The target is a Nudix hydrolase domain-containing protein from Cellvibrionales.

Target sequence: MKNLSTKHYKTARCILYAEDKFLLAIHHHAKAKSKGKWGLPGGRTESGEHLEDTVRRELTEELKIHVGDLHKIGDYPHNDRWHRIYGAECHGQIQSFDRKELQEIAWYSLDQVFGLHESHQLHAGWEYAAMCEFERILNPVELI

Starting nanobody, numbered sequentially along the chain: EVQLVESGGGLVQAGGSLRLSCVASGISSWDGILAWYRQPPGNERDWVATIYNSLTAYADSVKGRFTVSRDNAKNTLYLQMNSLEPEDTATYYCWDLNRDIWGQGTLVTVSS

Folding the sequences together gives this model.
Amino acid sequence: MKNLSTKHYKTARCILYAEDKFLLAIHHHAKAKSKGKWGLPGGRTESGEHLEDTVRRELTEELKIHVGDLHKIGDYPHNDRWHRIYGAECHGQIQSFDRKELQEIAWYSLDQVFGLHESHQLHAGWEYAAMCEFERILNPVELI
Amino acid sequence: EVQLVESGGGLVQAGGSLRLSCVASGISSWDGILAWYRQPPGNERDWVATIYNSLTAYADSVKGRFTVSRDNAKNTLYLQMNSLEPEDTATYYCWDLNRDIWGQGTLVTVSS
Repeated sequence: MKNLSTKHYKTARCILYAEDKFLLAIHHHAKAKSKGKWGLPGGRTESGEHLEDTVRRELTEELKIHVGDLHKIGDYPHNDRWHRIYGAECHGQIQSFDRKELQEIAWYSLDQVFGLHESHQLHAGWEYAAMCEFERILNPVELI
Repeated sequence: EVQLVESGGGLVQAGGSLRLSCVASGISSWDGILAWYRQPPGNERDWVATIYNSLTAYADSVKGRFTVSRDNAKNTLYLQMNSLEPEDTATYYCWDLNRDIWGQGTLVTVSS
């Protein structure tokens, strides 16, 4: 029996974009089926915290960065939780990351992320589609 | 090939209601994560609602007024829109997130 709605905390995660690439990370504490898979930086909300503040705090903690505007992508389900997904442009280089939280980080082009998607190496499975939507937001040329 | 087709848009007075439909063709069982988005004229596409099985999530601007649902027997996704406001004017799109397939959109115009 699954319950994704009433008693579960929300998680906030961020698609970071720079120079036609997207940041992915491997978190140390992933469940067995997601162990070693690439996912988005972010984490669980703390009591009384707004979702945007959650993602800004997690980016500071995990990646030592600050971002400007957050673009709301949507709420997507994974592991019995709703995940609020934001997108942000990353204007500086990531100089270091918290090795207690993250095993690895890497910048991937959208084509490379698709390769990870097709080989089942993405943590939640919707990361590629969410990145496609963020890219459409950043480049809003109509394709009629 | 899988195609999504939205319908049910039109002109409606503020305070009115519309029901949008999105029918998937070329597939025998339409499952996974489905969503509604909208693009107001001259603006960015905005997330409206997500449905996964029977579970739903909504943007704050539509919560309590819009209801997303699905009919698995008809491979159809629905958006019931109540208490419409002029700010709801947009082209509404359905999205199959797992396949990254979008419909062509259906225009909703809410007049005051």

All the structures and binding effects described here come from computation, and none has been measured.

## Variant 1: I33T

We begin in the binder's CDR1 with I33T, which is predicted to destabilize the complex severely. In the starting design, our first parent, the isoleucine rests against target P77. With threonine, no reliable bound arrangement emerges. A proline ring offers a nonpolar surface, so a shorter side chain carrying a hydroxyl is probably a poor partner. We keep I33.

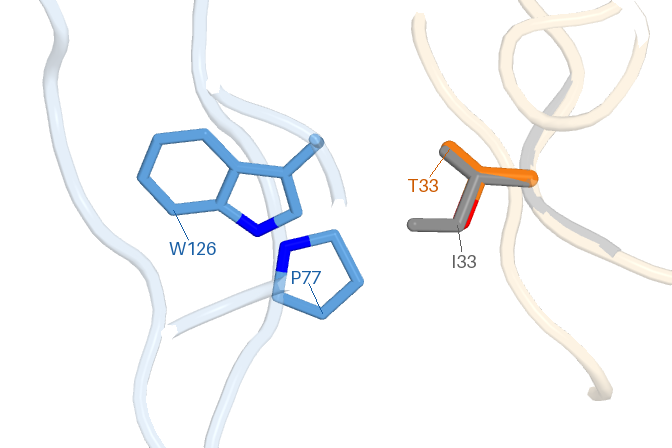
I33T is overlaid on the parent's pose near target P77 and W126, with the old side chain gray, the new one orange and target residues blue. In every panel, a dashed line is a polar contact in that particular model; the text goes by what most predictions agree on, which may be fewer bonds.

## Variant 2: D100S

Over in CDR3, D100S comes out far behind in the prediction. The parent's aspartate forms a salt bridge with target R136, whereas the serine variant cannot be placed with confidence. Perhaps serine gives up the charge pairing and is too small to offer anything in exchange. The parent stands.

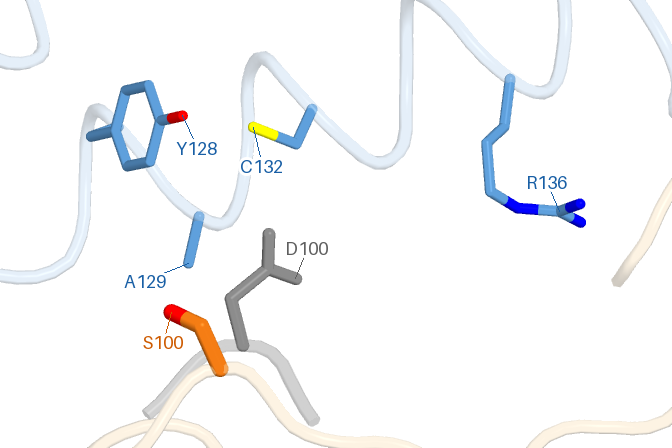
D100S is shown with target Y128, A129, C132 and R136.

## Variant 3: A57S and D100N

Now take A57S in CDR2 together with D100N. The pair is predicted to stabilize the complex greatly, and becomes the parent. Serine keeps alanine's contacts with target D75 and W82, and its hydroxyl adds a hydrogen bond to D75. Binder N100 trades the salt bridge for contact with target A129, while binder W102 loses touch with target R136. The new hydrogen bond is an attractive explanation, but this comparison cannot divide the credit.

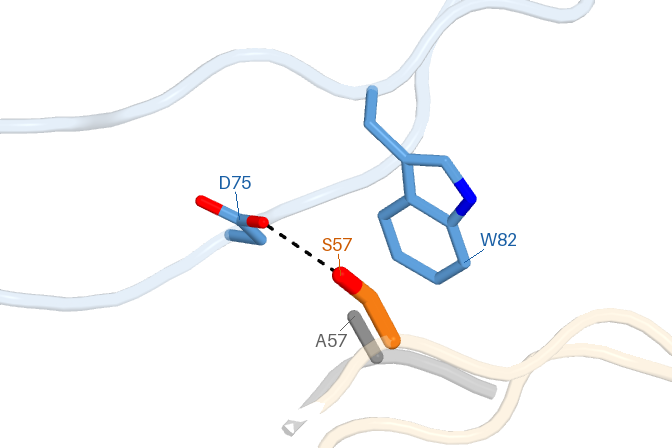
A57S appears beside target D75 and W82.

## Variant 4: S57G and L97I

Combining S57G with the CDR3 mutation L97I puts the variant behind in the prediction. Glycine has no side chain, so the hydrogen bond to target D75 disappears and only a glancing contact with target W82 survives. At binder position 97, either isomer lies against target Y76. That makes glycine the likelier cause, and neither mutation is kept.

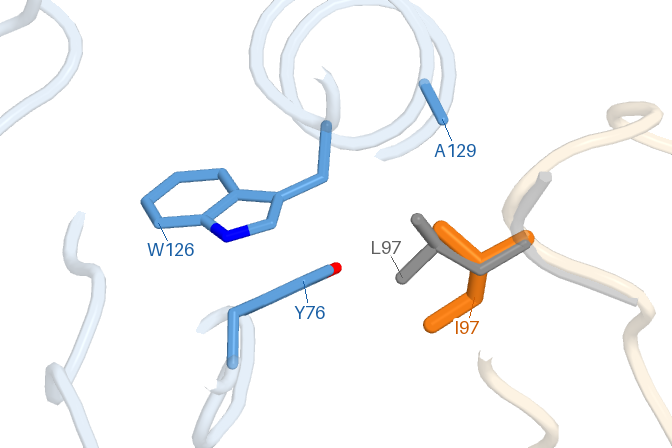
L97I is drawn with target Y76, W126 and A129.

## Variant 5: T50S and L55R

Here are two CDR2 mutations, T50S and L55R, and together they are predicted to be strongly destabilizing. Like threonine, S50 hydrogen-bonds to the backbone of target D75 and touches target W82. Arginine at 55 leaves W82 for a salt bridge with target D80. An exposed charge pair may be poor compensation for nonpolar contact with a tryptophan, though threonine's lost methyl could matter too. We discard both.

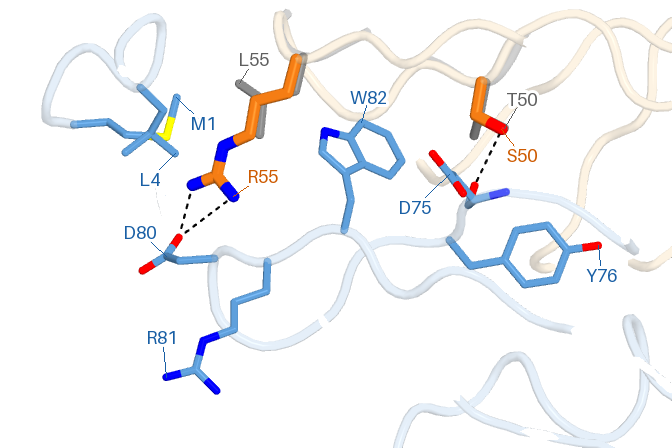
T50S and L55R are shown with target residues including D75, D80 and W82.

## Variant 6: L97I and N100L

L97I returns, this time with N100L, and the variant comes out ahead in the prediction. Binder I97 still meets target Y76, while L100 reaches target Y128 as well as A129. The binder's framework also gains: E44 hydrogen-bonds to target H71, W47 touches target I73, and W102 regains target R136. Leucine plausibly suits this nonpolar patch of helix better than an amide does, although its effect is not isolated. Both mutations go forward.

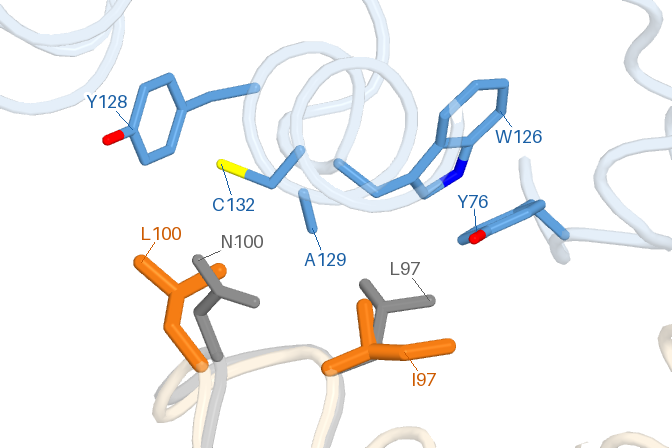
L97I and N100L appear with target Y76, W126, Y128, A129 and C132.

## Variant 7: S57A

What happens if we restore alanine with S57A alone? The prediction is a large destabilization. Alanine still sits against target D75 and W82, but cannot donate the side-chain hydrogen bond. Farther away, binder E44 and W47 lose their new contacts, and binder R45 loses a salt bridge with target E133. This single mutation gives us good reason to think the serine hydroxyl matters, and S57 stays.

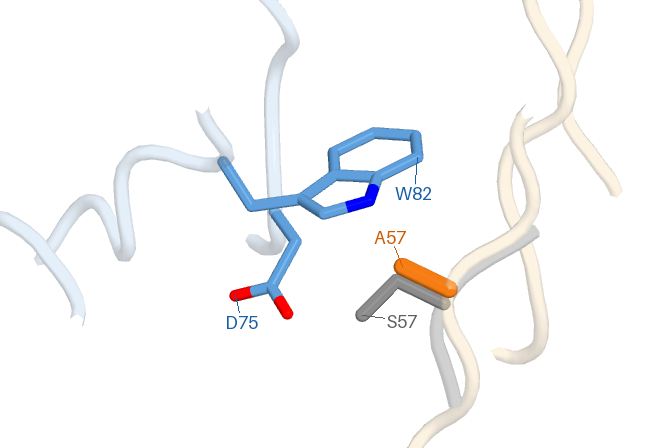
S57A is seen next to target D75 and W82.

## Variant 8: Y58F and I97T

With Y58F in CDR2 and I97T in CDR3, the variant falls far behind in the prediction. Either ring at 58 only grazes target R84, and T97 still contacts target Y76. Yet the binder shifts, separating its E44 from target H71 and costing its R45 contacts with target E133 and R136. A smaller, more polar residue against Y76 may be responsible, but we cannot exclude the missing tyrosine hydroxyl. Neither mutation carries over.

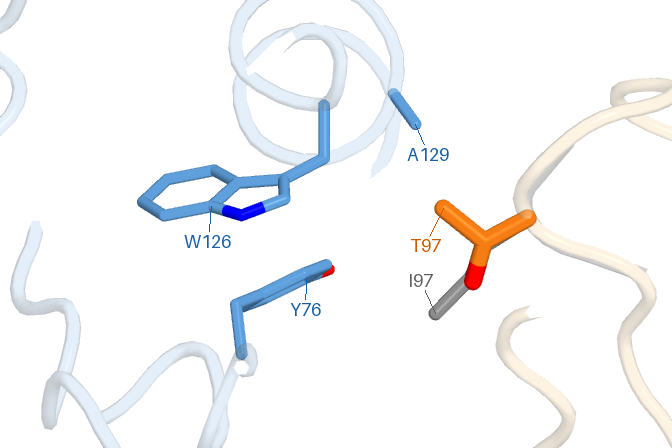
I97T is shown among target Y76, W126 and A129.

## Variant 9: N98T

Next comes N98T in CDR3, which is predicted to stabilize the complex. Neither asparagine nor threonine makes a lasting contact with the target, so local contacts do not explain the result. Elsewhere, binder R45 now nestles against target E133. The branched threonine might influence the loop's shape, but that is conjecture. This variant becomes the parent.

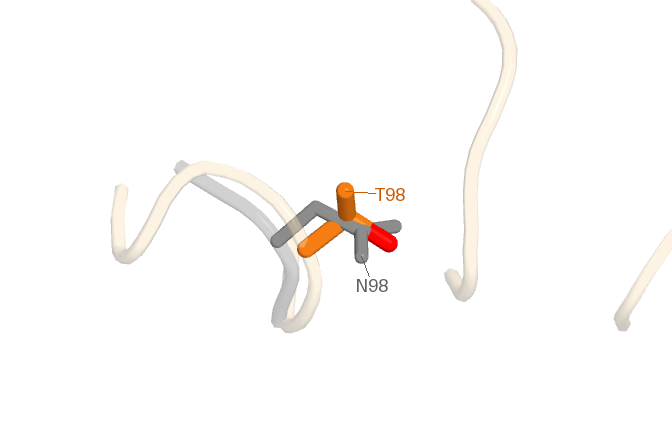
N98T is shown with no target residue near enough to draw.

## Variant 10: L100Y

Back at binder position 100, L100Y is predicted to destabilize the complex substantially. Leucine lies against target Y128 and A129; tyrosine keeps A129 but exchanges Y128 for C132. Binder R45 also loses both its packing and its salt bridge with target E133. The larger, rigid ring may fit this helical surface awkwardly and disturb its neighbors. We retain leucine.

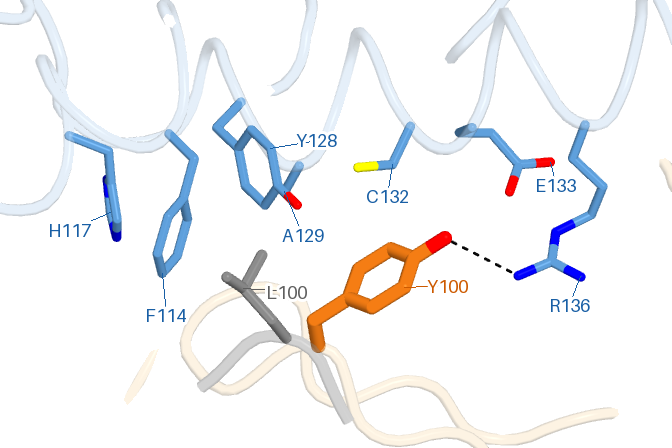
L100Y appears with target residues including Y128, A129, C132 and E133.

## Variant 11: S57E and L100F

Pair S57E with L100F, and the variant trails the parent by a wide margin in the prediction. Glutamate touches target W82 but loses target D75, as we might expect when two negative charges are brought together. Phenylalanine keeps leucine's contacts with target Y128 and A129. The visible damage is at 57, though touching the same residues does not guarantee an equally good fit at 100. Both are dropped.

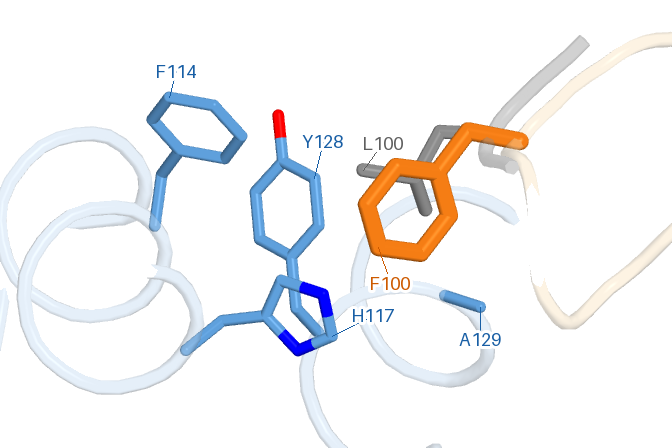
L100F is drawn with target F114, H117, Y128 and A129.

## Variant 12: S57R and I97L

S57R brings the opposite charge, accompanied by the reversion I97L. The predicted result is a much less stable complex. Arginine replaces serine's hydrogen bond with a salt bridge to target D75 and still touches target W82. Leucine keeps target Y76 and adds A129. These contacts do not explain the loss, although accommodating a long, charged side chain may be costly. The parent is unchanged.

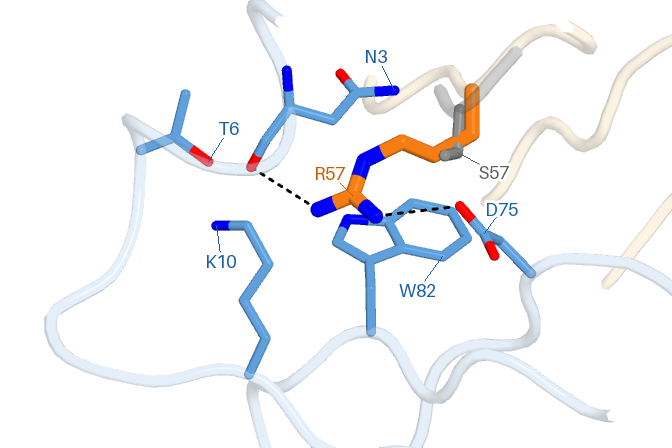
S57R is shown with target N3, T6, K10, D75 and W82.

## Variant 13: Y52W and L55I

Within CDR2, Y52W and L55I together come out far behind in the prediction. Tryptophan meets target P77 as tyrosine does, and isoleucine meets target W82 as leucine does. Binder R45 no longer packs against target E133, but little else accounts for so large an effect. Side-chain shape may matter at one or both positions, and we keep Y52 and L55.

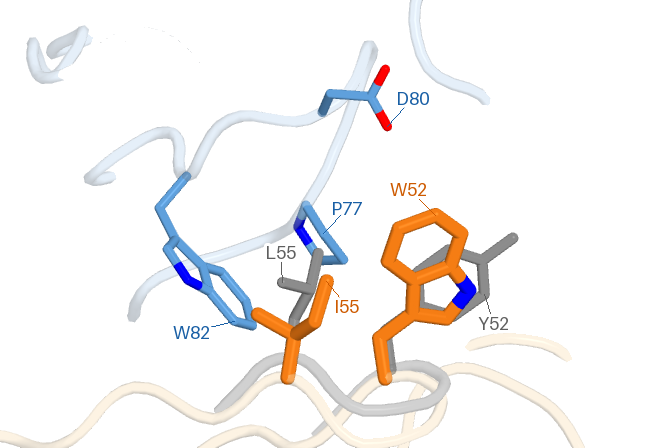
Y52W and L55I appear beside target P77, D80 and W82.

## Variant 14: L55Y and S57R

Now L55Y joins S57R, a combination predicted to destabilize the complex sharply. Tyrosine abandons target W82 for target L4. Arginine again pairs with target D75, but here it also approaches the target's positively charged K10 and R84. Notice that a salt bridge has surroundings: repulsion may offset the attraction, and the lost leucine contact may add to the cost. Neither mutation is adopted.

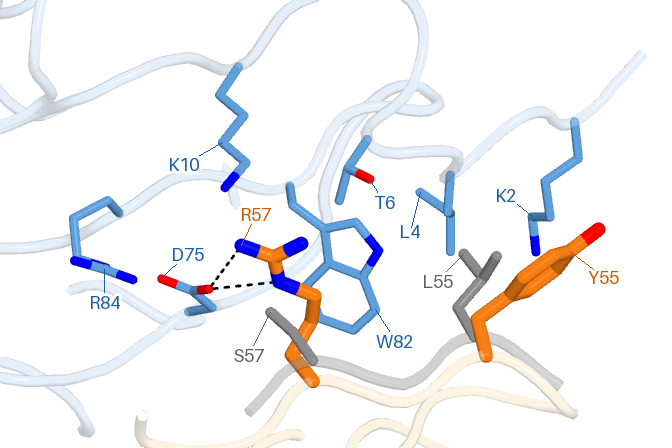
L55Y and S57R are drawn with target residues including L4, K10, D75, W82 and R84.

## Variant 15: L55F and W95F

The prediction places L55F, combined with W95F in CDR3, far behind the parent. Phenylalanine at 55 leaves target W82 for target N3 and L4. Binder W95 only brushes target Y76, A129 and E133, whereas F95 settles against A129. Binder R45 also loses its packing with target E133. The departure from W82 echoes what we saw with arginine and tyrosine, which makes it a reasonable suspect. We stay with the parent.

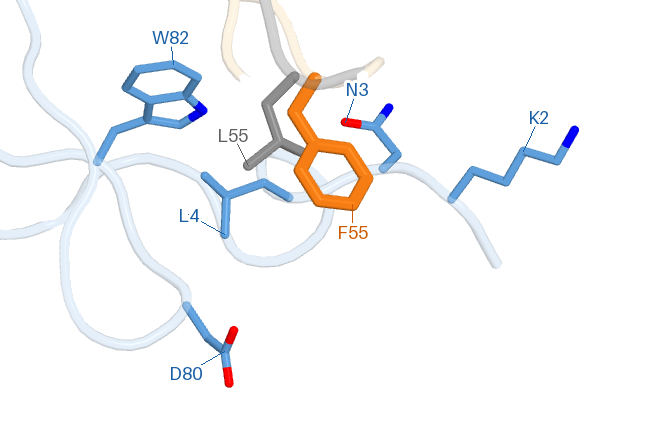
L55F is seen with target K2, N3, L4, D80 and W82.

## Variant 16: Y52L and S57V

Y52L with S57V is predicted to be heavily destabilizing. In the parent, Y52 lies against target P77 and S57 hydrogen-bonds to target D75. The variant has no dependable placement, so we cannot read off new contacts. Chemically, it gives up both an aromatic partner for proline and a hydroxyl for aspartate, and either loss could matter. Both mutations are set aside.

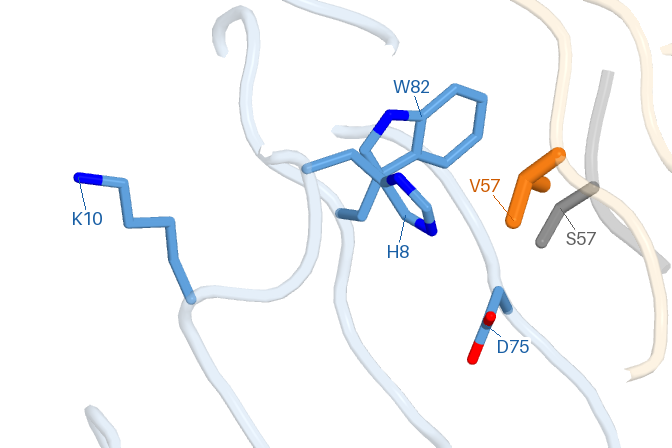
S57V appears with target H8, K10, D75 and W82.

## Variant 17: L100F

On its own, L100F comes out far behind in the prediction, so leucine stays. The ring keeps target Y128 and A129 and even adds H117, but binder R45 loses its packing against target E133 and R136. As with tyrosine, aromatic bulk seems to unsettle the neighboring interface. This also tells us that we cannot blame variant 11 on glutamate alone.

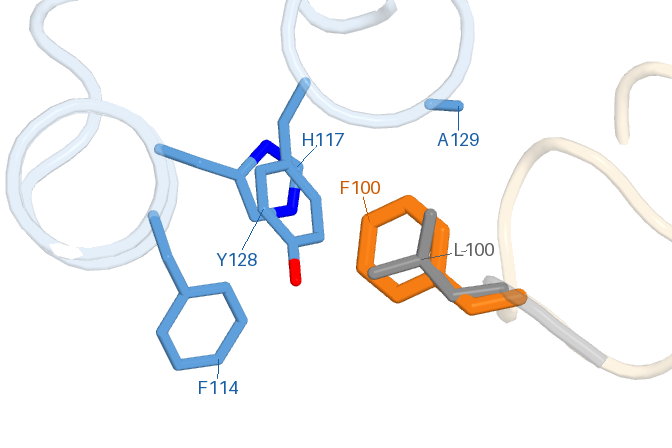
L100F is shown beside target F114, H117, Y128 and A129.

## The final design and the target's preferences

The best design overall is variant 9, which carries A57S, L97I, N98T and D100L relative to the start. It comes out far ahead of the starting nanobody in the prediction, with a confidently modelled interface.

Final sequence: EVQLVESGGGLVQAGGSLRLSCVASGISSWDGILAWYRQPPGNERDWVATIYNSLTSYADSVKGRFTVSRDNAKNTLYLQMNSLEPEDTATYYCWDITRLIWGQGTLVTVSS

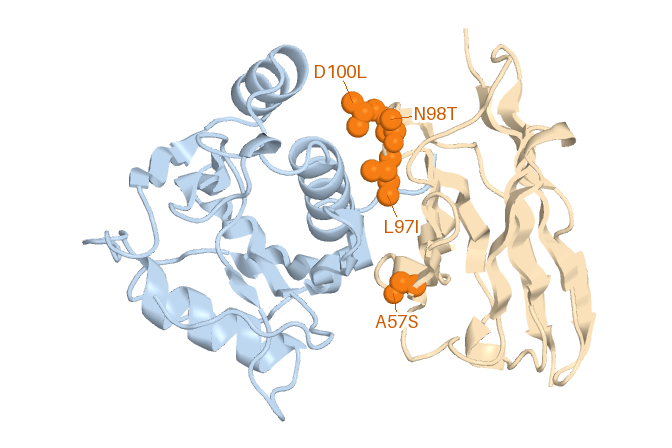
The whole final complex is shown with the target pale blue, the binder pale orange and side chains that differ from the start as orange spheres.

So what does this target want? Along its strands, the predictions favor hydrogen bonds flanked by nonpolar contact. Binder Y37 bonds to target Y76 and the backbone of I73, binder T50 bonds to the backbone of target D75, and binder W47 covers target I73 through D75. The clearest preference is a small hydrogen-bond donor, serine, at binder position 57, facing target D75. Around it, the favored design keeps I33 and aromatic Y52 against target P77, L55 against target W82, and I97 against target Y76. Of those four, only position 33 is tested alone.

On the target's helices, the predictions favor a medium-sized aliphatic residue, leucine, at binder position 100 against target Y128 and A129. Nearby, binder R45 pairs with target E133, and binder W102 rests on target R136. Threonine is preferred to asparagine at binder position 98, apparently indirectly.

The predictions disfavor threonine at binder position 33, alanine at 57, and serine or aromatic rings at 100. With less certainty, since the mutations come in pairs, they also argue against charged residues at 57 and replacements that draw position 55 away from target W82. An added contact or salt bridge is not enough on this surface: the favored side chains fit their own site while leaving the neighboring interactions intact.